# A minibinder for restriction endonuclease subunit S

The target is restriction endonuclease subunit S from Lactobacillaceae, possibly a single domain of it.

Target sequence: MTKNGQKPQLRFSGFNNNWESKSFEKLLNYEQPTKYIVKKADYISQGTPVLTANKSFVLGYTNETNVYQNIPAIIFDDFTLESKYVDFPFMVKSSAIKILTSENSNLFFIYQLLNNQRFVQEGHSRHYISVVQKKKVLVPSIQEQNKISDLIKQLEDNIELNSNTIVLLKKLKEFLLQSMFL

Starting binder: MPTEFEKKAIEAYREIKRLNKEGKLSPEEQIRYALSFFGLEYIGSPDSPESLDAVVALLAYGRKAAK

Structure prediction before any mutation:
Amino acid sequence: MTKNGQKPQLRFSGFNNNWESKSFEKLLNYEQPTKYIVKKADYISQGTPVLTANKSFVLGYTNETNVYQNIPAIIFDDFTLESKYVDFPFMVKSSAIKILTSENSNLFFIYQLLNNQRFVQEGHSRHYISVVQKKKVLVPSIQEQNKISDLIKQLEDNIELNSNTIVLLKKLKEFLLQSMFL
Amino acid sequence: MPTEFEKKAIEAYREIKRLNKEGKLSPEEQIRYALSFFGLEYIGSPDSPESLDAVVALLAYGRKAAK
Repeated sequence: MTKNGQKPQLRFSGFNNNWESKSFEKLLNYEQPTKYIVKKADYISQGTPVLTANKSFVLGYTNETNVYQNIPAIIFDDFTLESKYVDFPFMVKSSAIKILTSENSNLFFIYQLLNNQRFVQEGHSRHYISVVQKKKVLVPSIQEQNKISDLIKQLEDNIELNSNTIVLLKKLKEFLLQSMFL
Repeated sequence: MPTEFEKKAIEAYREIKRLNKEGKLSPEEQIRYALSFFGLEYIGSPDSPESLDAVVALLAYGRKAAK
């Protein structure tokens, strides 16, 4: 799949403008996780999920009350450089889990951009602030972000609902992400 | 309850099946037409193997969803 500089090959009708360069620090708000870190690591089977951004994702549940509720949010692990998009209230395991939100961009769209980035882990910075925030990416208007986000989200919802067609829908998802994103 | 995505995939499958019986679509036309059901337009030629594979997958999904 060949990208055409500042315009993707596949777009919704009516969008012709170049995508514009912006850093992640302009697209995302960083929120200190401190208030939302669990005090006890003896998790229970019900309650508020306690998250990591890695493959484990949900470590367990807690009845602690300092629950993060400004959802949706991205959680980003500053050690593994992995992220998850979260649309339910949560708490986090540690200060390594950074909480990112947006005010003037589509968070799900920015999450897809973030996942498409390649950050170097070998002997270099593992801080969101020092590496990820400075990274520049191309983004479209908020209107186009919303339309792309809605399409991909609908596809993900169908993937979850339809195990018999999961391979077909994942192949389509990969194509759309490669063709509609710069 | 069918999603908006599922409805569009079913419609694309049915219309492309109809036109293919009539011999009216080239491979490129099939790709462009299928994507148009989602409001999408290609810039330039959709001649990559990935674009064909994606549309085949979309239409197969639409066929299964149509029952």

Every structure and binding effect here is a computed prediction, not a laboratory measurement.

## The binder's helices and loops

Is binding worse or better with F5I? Prediction: neither, so the starting binder remains the working design, the best so far and the basis for each mutant.

F5, in the binder's first helix, lies against target L151, L155, L169 and L172. Isoleucine keeps L155 and leans on Q154 and N158, while binder Y61 loses its hydrogen bond to N158. A smaller hydrophobic side chain apparently suffices.

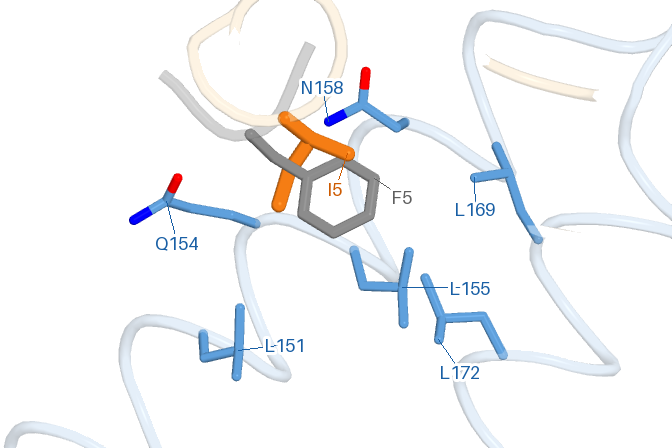
F5I beside target L151, L155, L169 and L172, with the old side chain gray, the new one orange and target residues blue. In every panel, a dashed line is a polar contact in that particular model; some don't hold up in repeat predictions, and the text doesn't count them.

After I43Y+A54R, how well does the binder bind? Prediction: probably less well.

Binder loop residue I43 forms a backbone hydrogen bond with target Q9, and A54, in the third helix, rests against target F175. The mutant cannot be placed reliably. A long, charged arginine may fit poorly beside that ring, but neither swap is isolated.

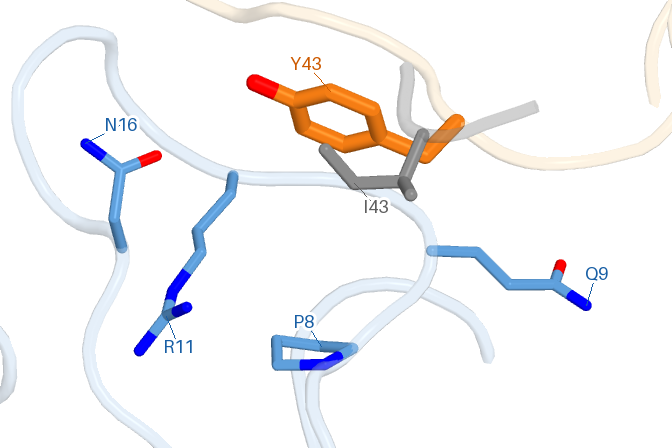
I43Y with target P8, Q9 and R11.

What is the expected outcome of S48G+L58Y? Prediction: probably much weaker binding.

Binder S48 sits in a loop without lasting target contact, whereas L58, in the third helix, meets target L172. No dependable complex emerges. Tyrosine could crowd this leucine pairing, though glycine might also loosen the loop.

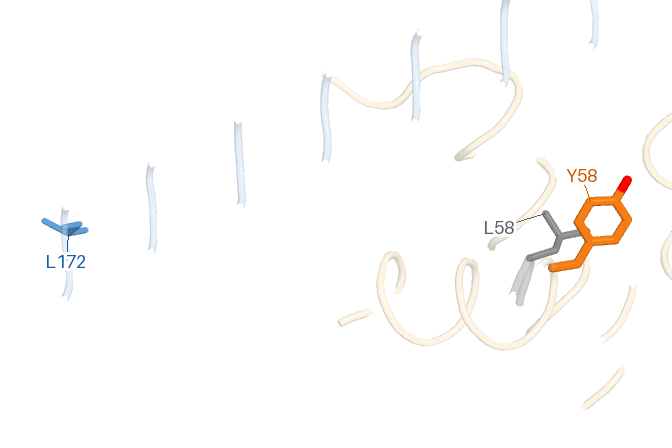
L58Y with target L172.

Does S51Q+A54S bind more tightly than the working design? Prediction: no, about as tightly.

Both third-helix positions face target F175. Q51 only grazes F175 and Q9, while S54 keeps alanine's contact with the ring, plausibly because it is nearly as small. The working design stays.

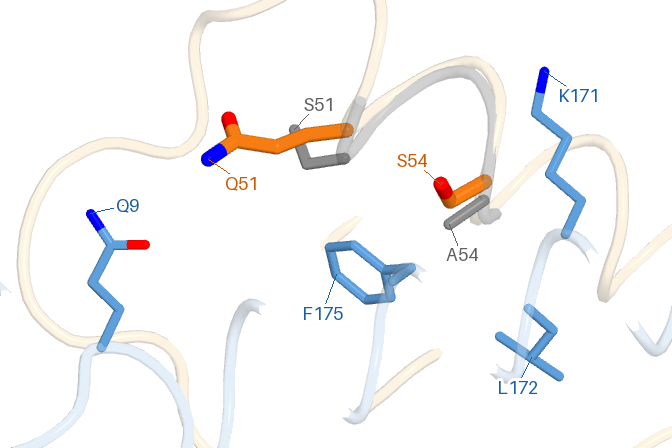
S51Q+A54S with target Q9, K171, L172 and F175.

Does I43F enhance binding? Prediction: no, binding is essentially unaltered.

Like isoleucine, phenylalanine lies against target Q9 and keeps the backbone hydrogen bond, which needs no particular side chain. Room for a ring here hints that A54R was the costlier swap in I43Y+A54R.

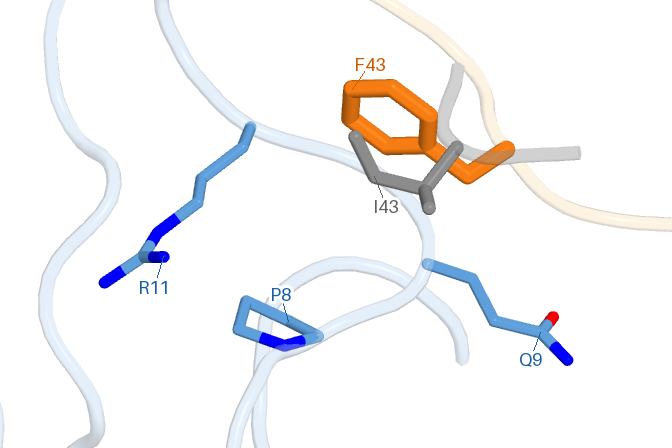
I43F with target P8, Q9 and R11.

Would F38V+A54F disrupt binding? Prediction: yes, binding weakens.

F38, in the binder's second helix, only brushes target F12 and L151, and the mutant's placement is uncertain. Trouble with both large replacements for A54 suggests limited room beside target F175, although shrinking F38 could also unsettle the binder's fold.

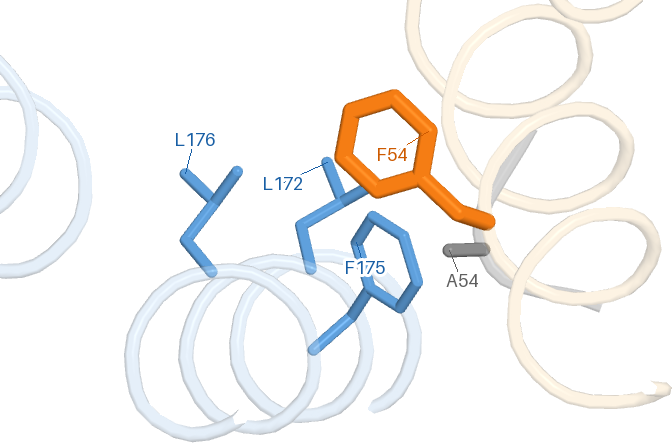
A54F with target L172, F175 and L176.

Is binding worse or better with G39Y? Prediction: much worse.

G39, in the loop entering the binder's strand, hydrogen-bonds backbone to backbone with target S13. With tyrosine, no trustworthy arrangement is found. Glycine may permit a backbone shape or close approach that a bulky residue cannot.

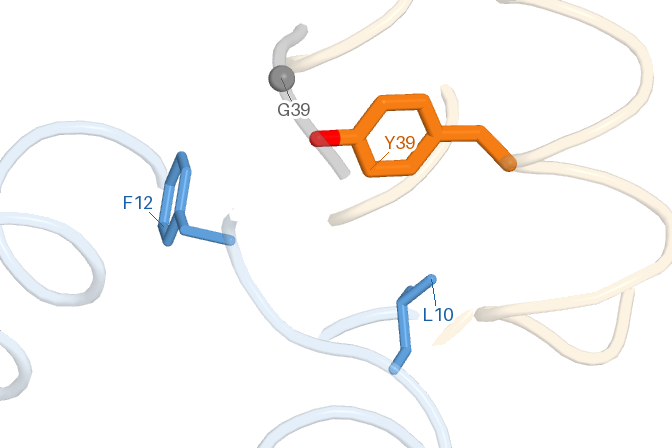
G39Y laid onto the earlier design's pose, with target L10 and F12.

## The third helix along the target's helical face

After A60E, how well does the binder bind? Prediction: probably far better, and this mutant becomes the working design.

Glutamate touches target L168, as alanine does. Elsewhere, binder L35 now reaches target L10, and binder G39 gains further hydrogen bonding to target S13. Glutamate's carbon stem may cover the leucine while its charge stays in water, but the contacts do not explain so large a gain.

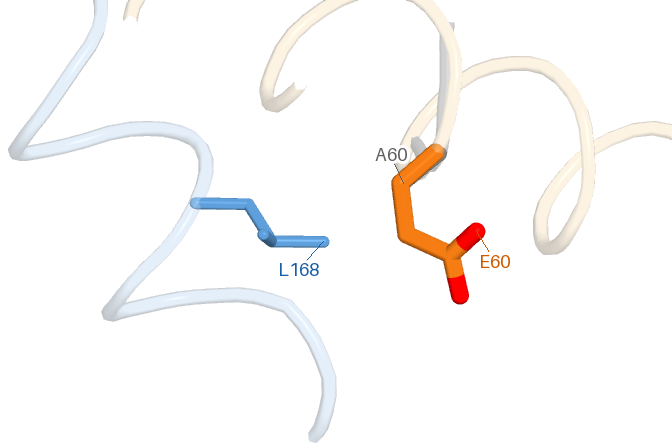
A60E with target L168.

What is the expected outcome of S51A+Y61F? Prediction: probably improved binding, so both swaps join A60E in the working design.

A51 keeps serine's contact with target F175. F61 gives up tyrosine's hydrogen bond to target N158, retains T165 and L169, and adds N162. Each swap removes a hydroxyl, which may suit these partly hydrophobic surroundings, but neither can be credited alone.

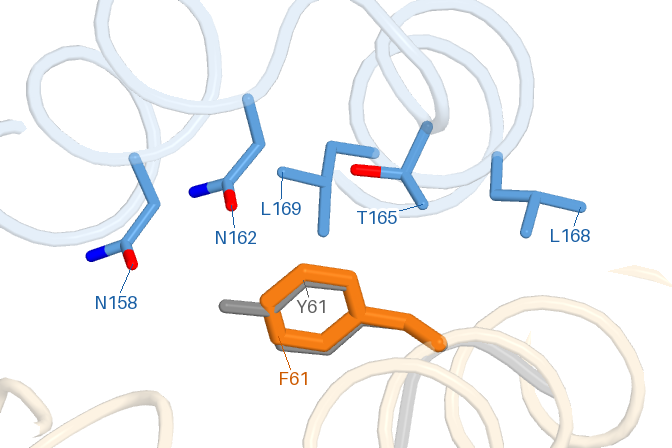
Y61F with target N158, N162, T165, L168 and L169.

## The strand beside target R11 and S13

Does E41Y bind more tightly than the working design? Prediction: no, far less tightly.

E41, in the binder's strand, pairs its backbone with target R11 and also hydrogen-bonds to S13. The mutant has no reliable placement. This polar site may prefer an acid to a bulky ring, particularly with an arginine nearby.

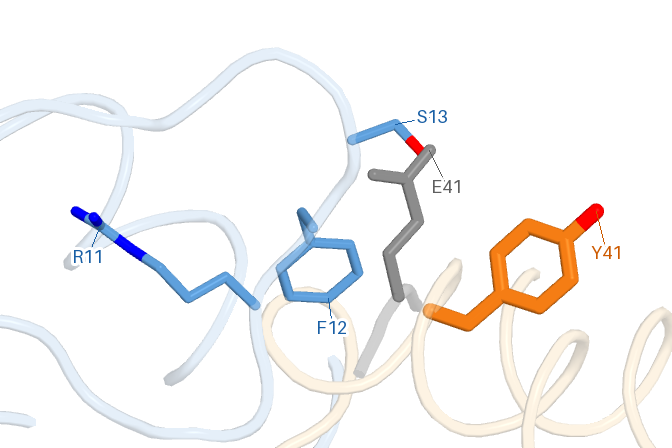
E41Y laid onto the earlier design's pose, with target R11, F12 and S13.

Does E41D+E60S enhance binding? Prediction: no, it reduces binding.

D41 preserves the bonds to target R11 and S13, and S60 still touches target L168. Binder Y42 gains a hydrogen bond to target Q9, while binder L35 leaves target L10. Given the A60E result, losing E60 is the likelier cause, though the shorter acid at 41 may contribute.

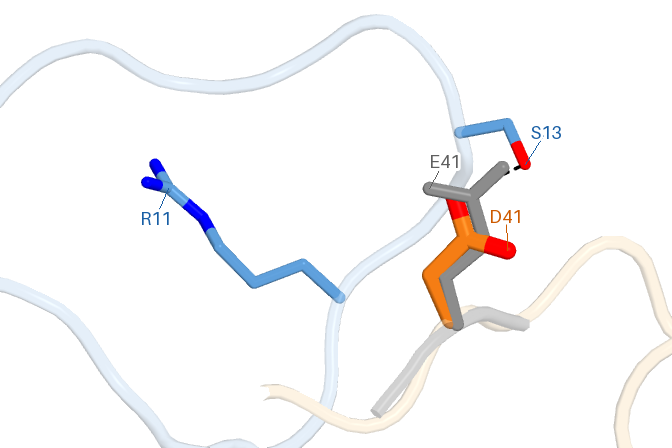
E41D with target R11 and S13.

## Around target N158 and F175

Would T3D+L52V disrupt binding? Prediction: no, binding looks undisturbed.

Near the binder's N-terminus, aspartate takes over threonine's hydrogen bond to target N158. Position 52, in the third helix, has no lasting target contact with either side chain. The binder's L35 and F61 lose target L10 and N162 respectively, so those contacts seem dispensable.

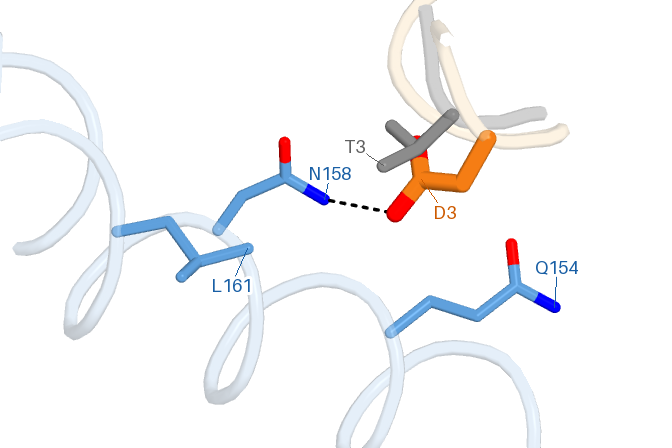
T3D with target Q154, N158 and L161.

Is binding worse or better with T3D+I43K? Prediction: neither; it is about unchanged.

This time binder D3 makes no persistent contact, suggesting that its bond to target N158 matters little. K43 no longer nestles against target Q9 but keeps the backbone hydrogen bond, probably this position's main contribution.

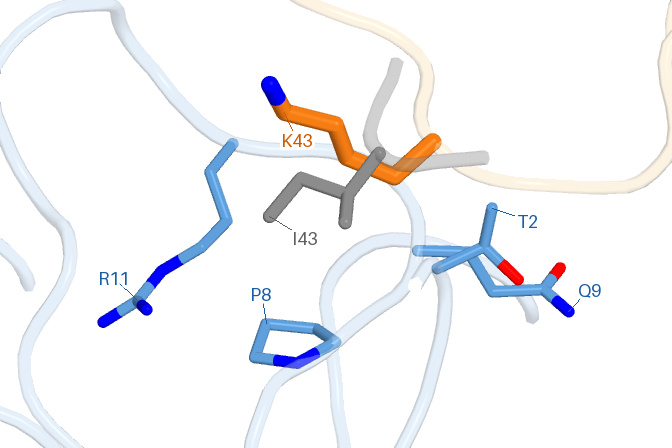
I43K with target T2, P8, Q9 and R11.

After E6F+A51L, how well does the binder bind? Prediction: probably far less well.

First-helix position 6 only skims target N158 and N162, before and after, and L51 still meets target F175. Binder E50 gains F175, while binder A57 loses target K171. Branched leucine might displace the third helix, or phenylalanine might be left exposed. Since glutamine was tolerated at 51, size alone is an insufficient explanation.

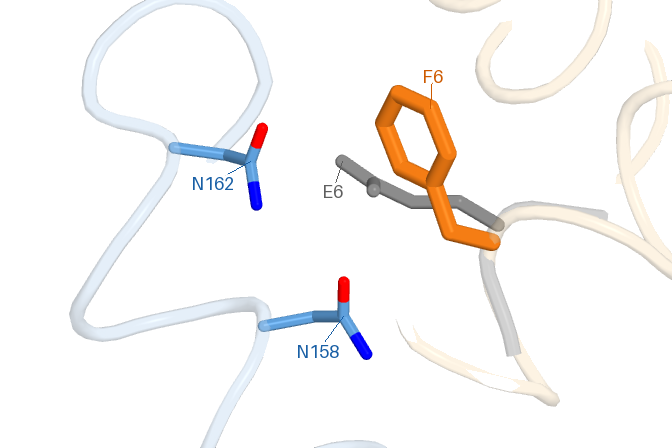
E6F with target N158 and N162.

What is the expected outcome of F61L? Prediction: probably greatly diminished binding.

Binder F61 spans target N162, T165 and L169, whereas leucine reaches only L169. Binder A57 also loses target K171. Tyrosine and phenylalanine both cover T165, which suggests that this surface needs a broad aromatic ring, and that hydrophobicity alone is not enough.

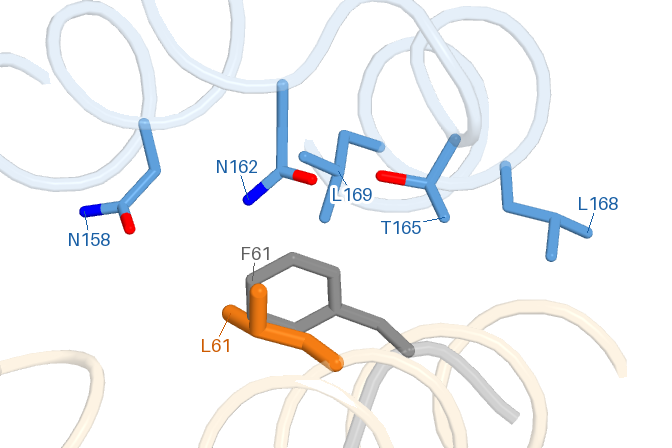
F61L with target N158, N162, T165, L168 and L169.

Does T3D alone bind more tightly than the working design? Prediction: no, about as tightly.

Aspartate keeps the hydrogen bond to target N158. Binder F5 gains a backbone hydrogen bond with target Q154, and binder F61 loses target N162. Either small polar residue seems adequate at position 3, so T3 stays.

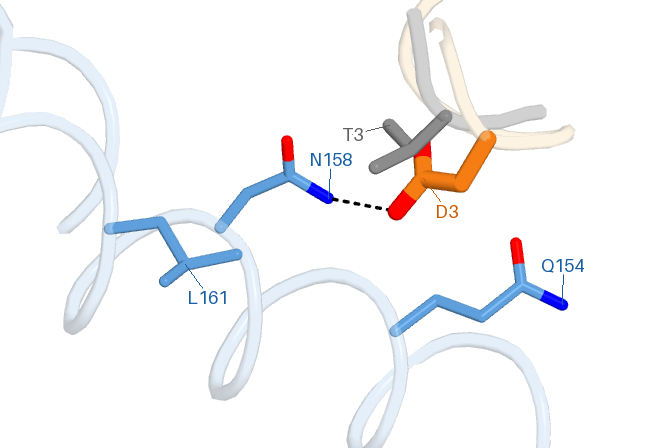
T3D with target Q154, N158 and L161.

## The strand and the following loop

Does L40K enhance binding? Prediction: no, it sharply reduces binding.

L40, in the binder's strand, sits among target L10, F12, L151 and M180. With lysine, the complex cannot be modelled with confidence. The likely reason is the cost of burying a charge in this hydrophobic pocket.

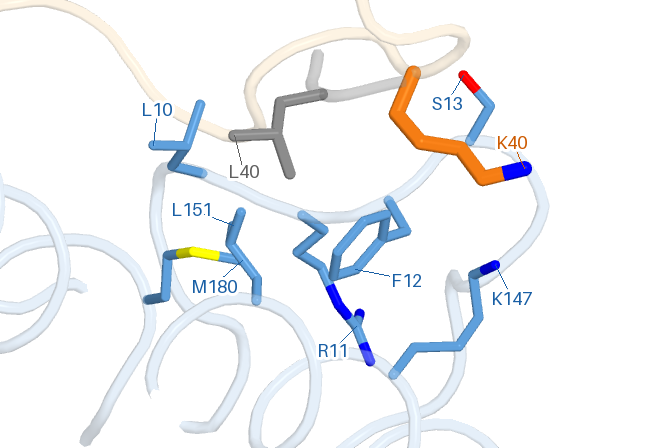
L40K laid onto the earlier design's pose, with target L10, F12, L151 and M180.

Would D47N disrupt binding? Prediction: no, binding looks undisturbed.

Neither residue at this binder loop position holds a contact with the target, so removing the charge apparently matters little. The swap is not carried forward.

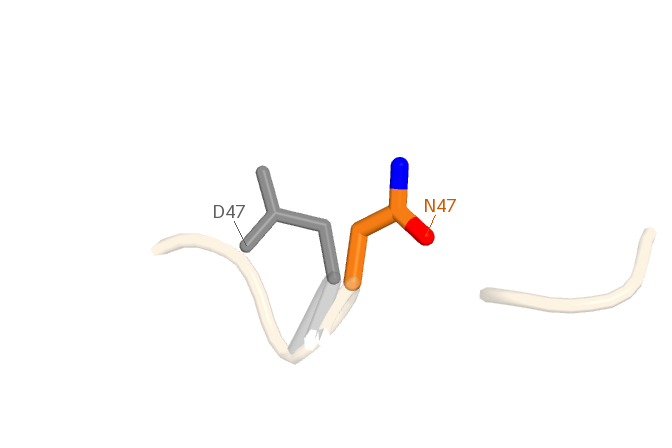
D47N, with no target residue close enough to be drawn.

## What this target wants

The best design carries S51A+A60E+Y61F and is predicted to bind far better than the starting binder.

Final binder: MPTEFEKKAIEAYREIKRLNKEGKLSPEEQIRYALSFFGLEYIGSPDSPEALDAVVALLEFGRKAAK

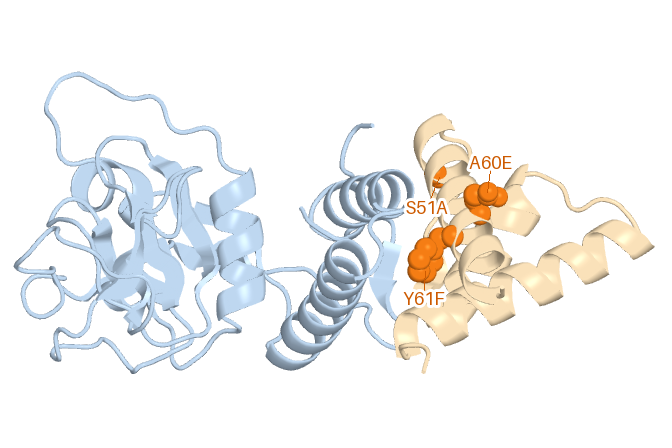
The whole final complex, with the target pale blue, the binder pale orange and side chains that differ from the start as orange spheres.

Along the binder's strand, the predictions favor backbone pairing with target Q9, R11 and S13. They support glycine at 39, hydrophobic leucine at 40 for the pocket around target L10 and F12, and glutamate at 41. Avoid tyrosine at 39 or 41 and lysine at 40.

On the third helix, they favor glutamate at 60 beside target L168 and an aromatic ring at 61 over target T165 and L169, where leucine falls well short. Alanine suits 51 and 54 against target F175, and leucine suits 58 against target L172. Be wary of L51, R54, F54 and Y58, although each appears only alongside another swap.

Binder position 5 covers the target's leucine patch and accepts phenylalanine or isoleucine. Positions 3, 43, 47 and 52 look tolerant, with little predicted gain or loss from the swaps tried.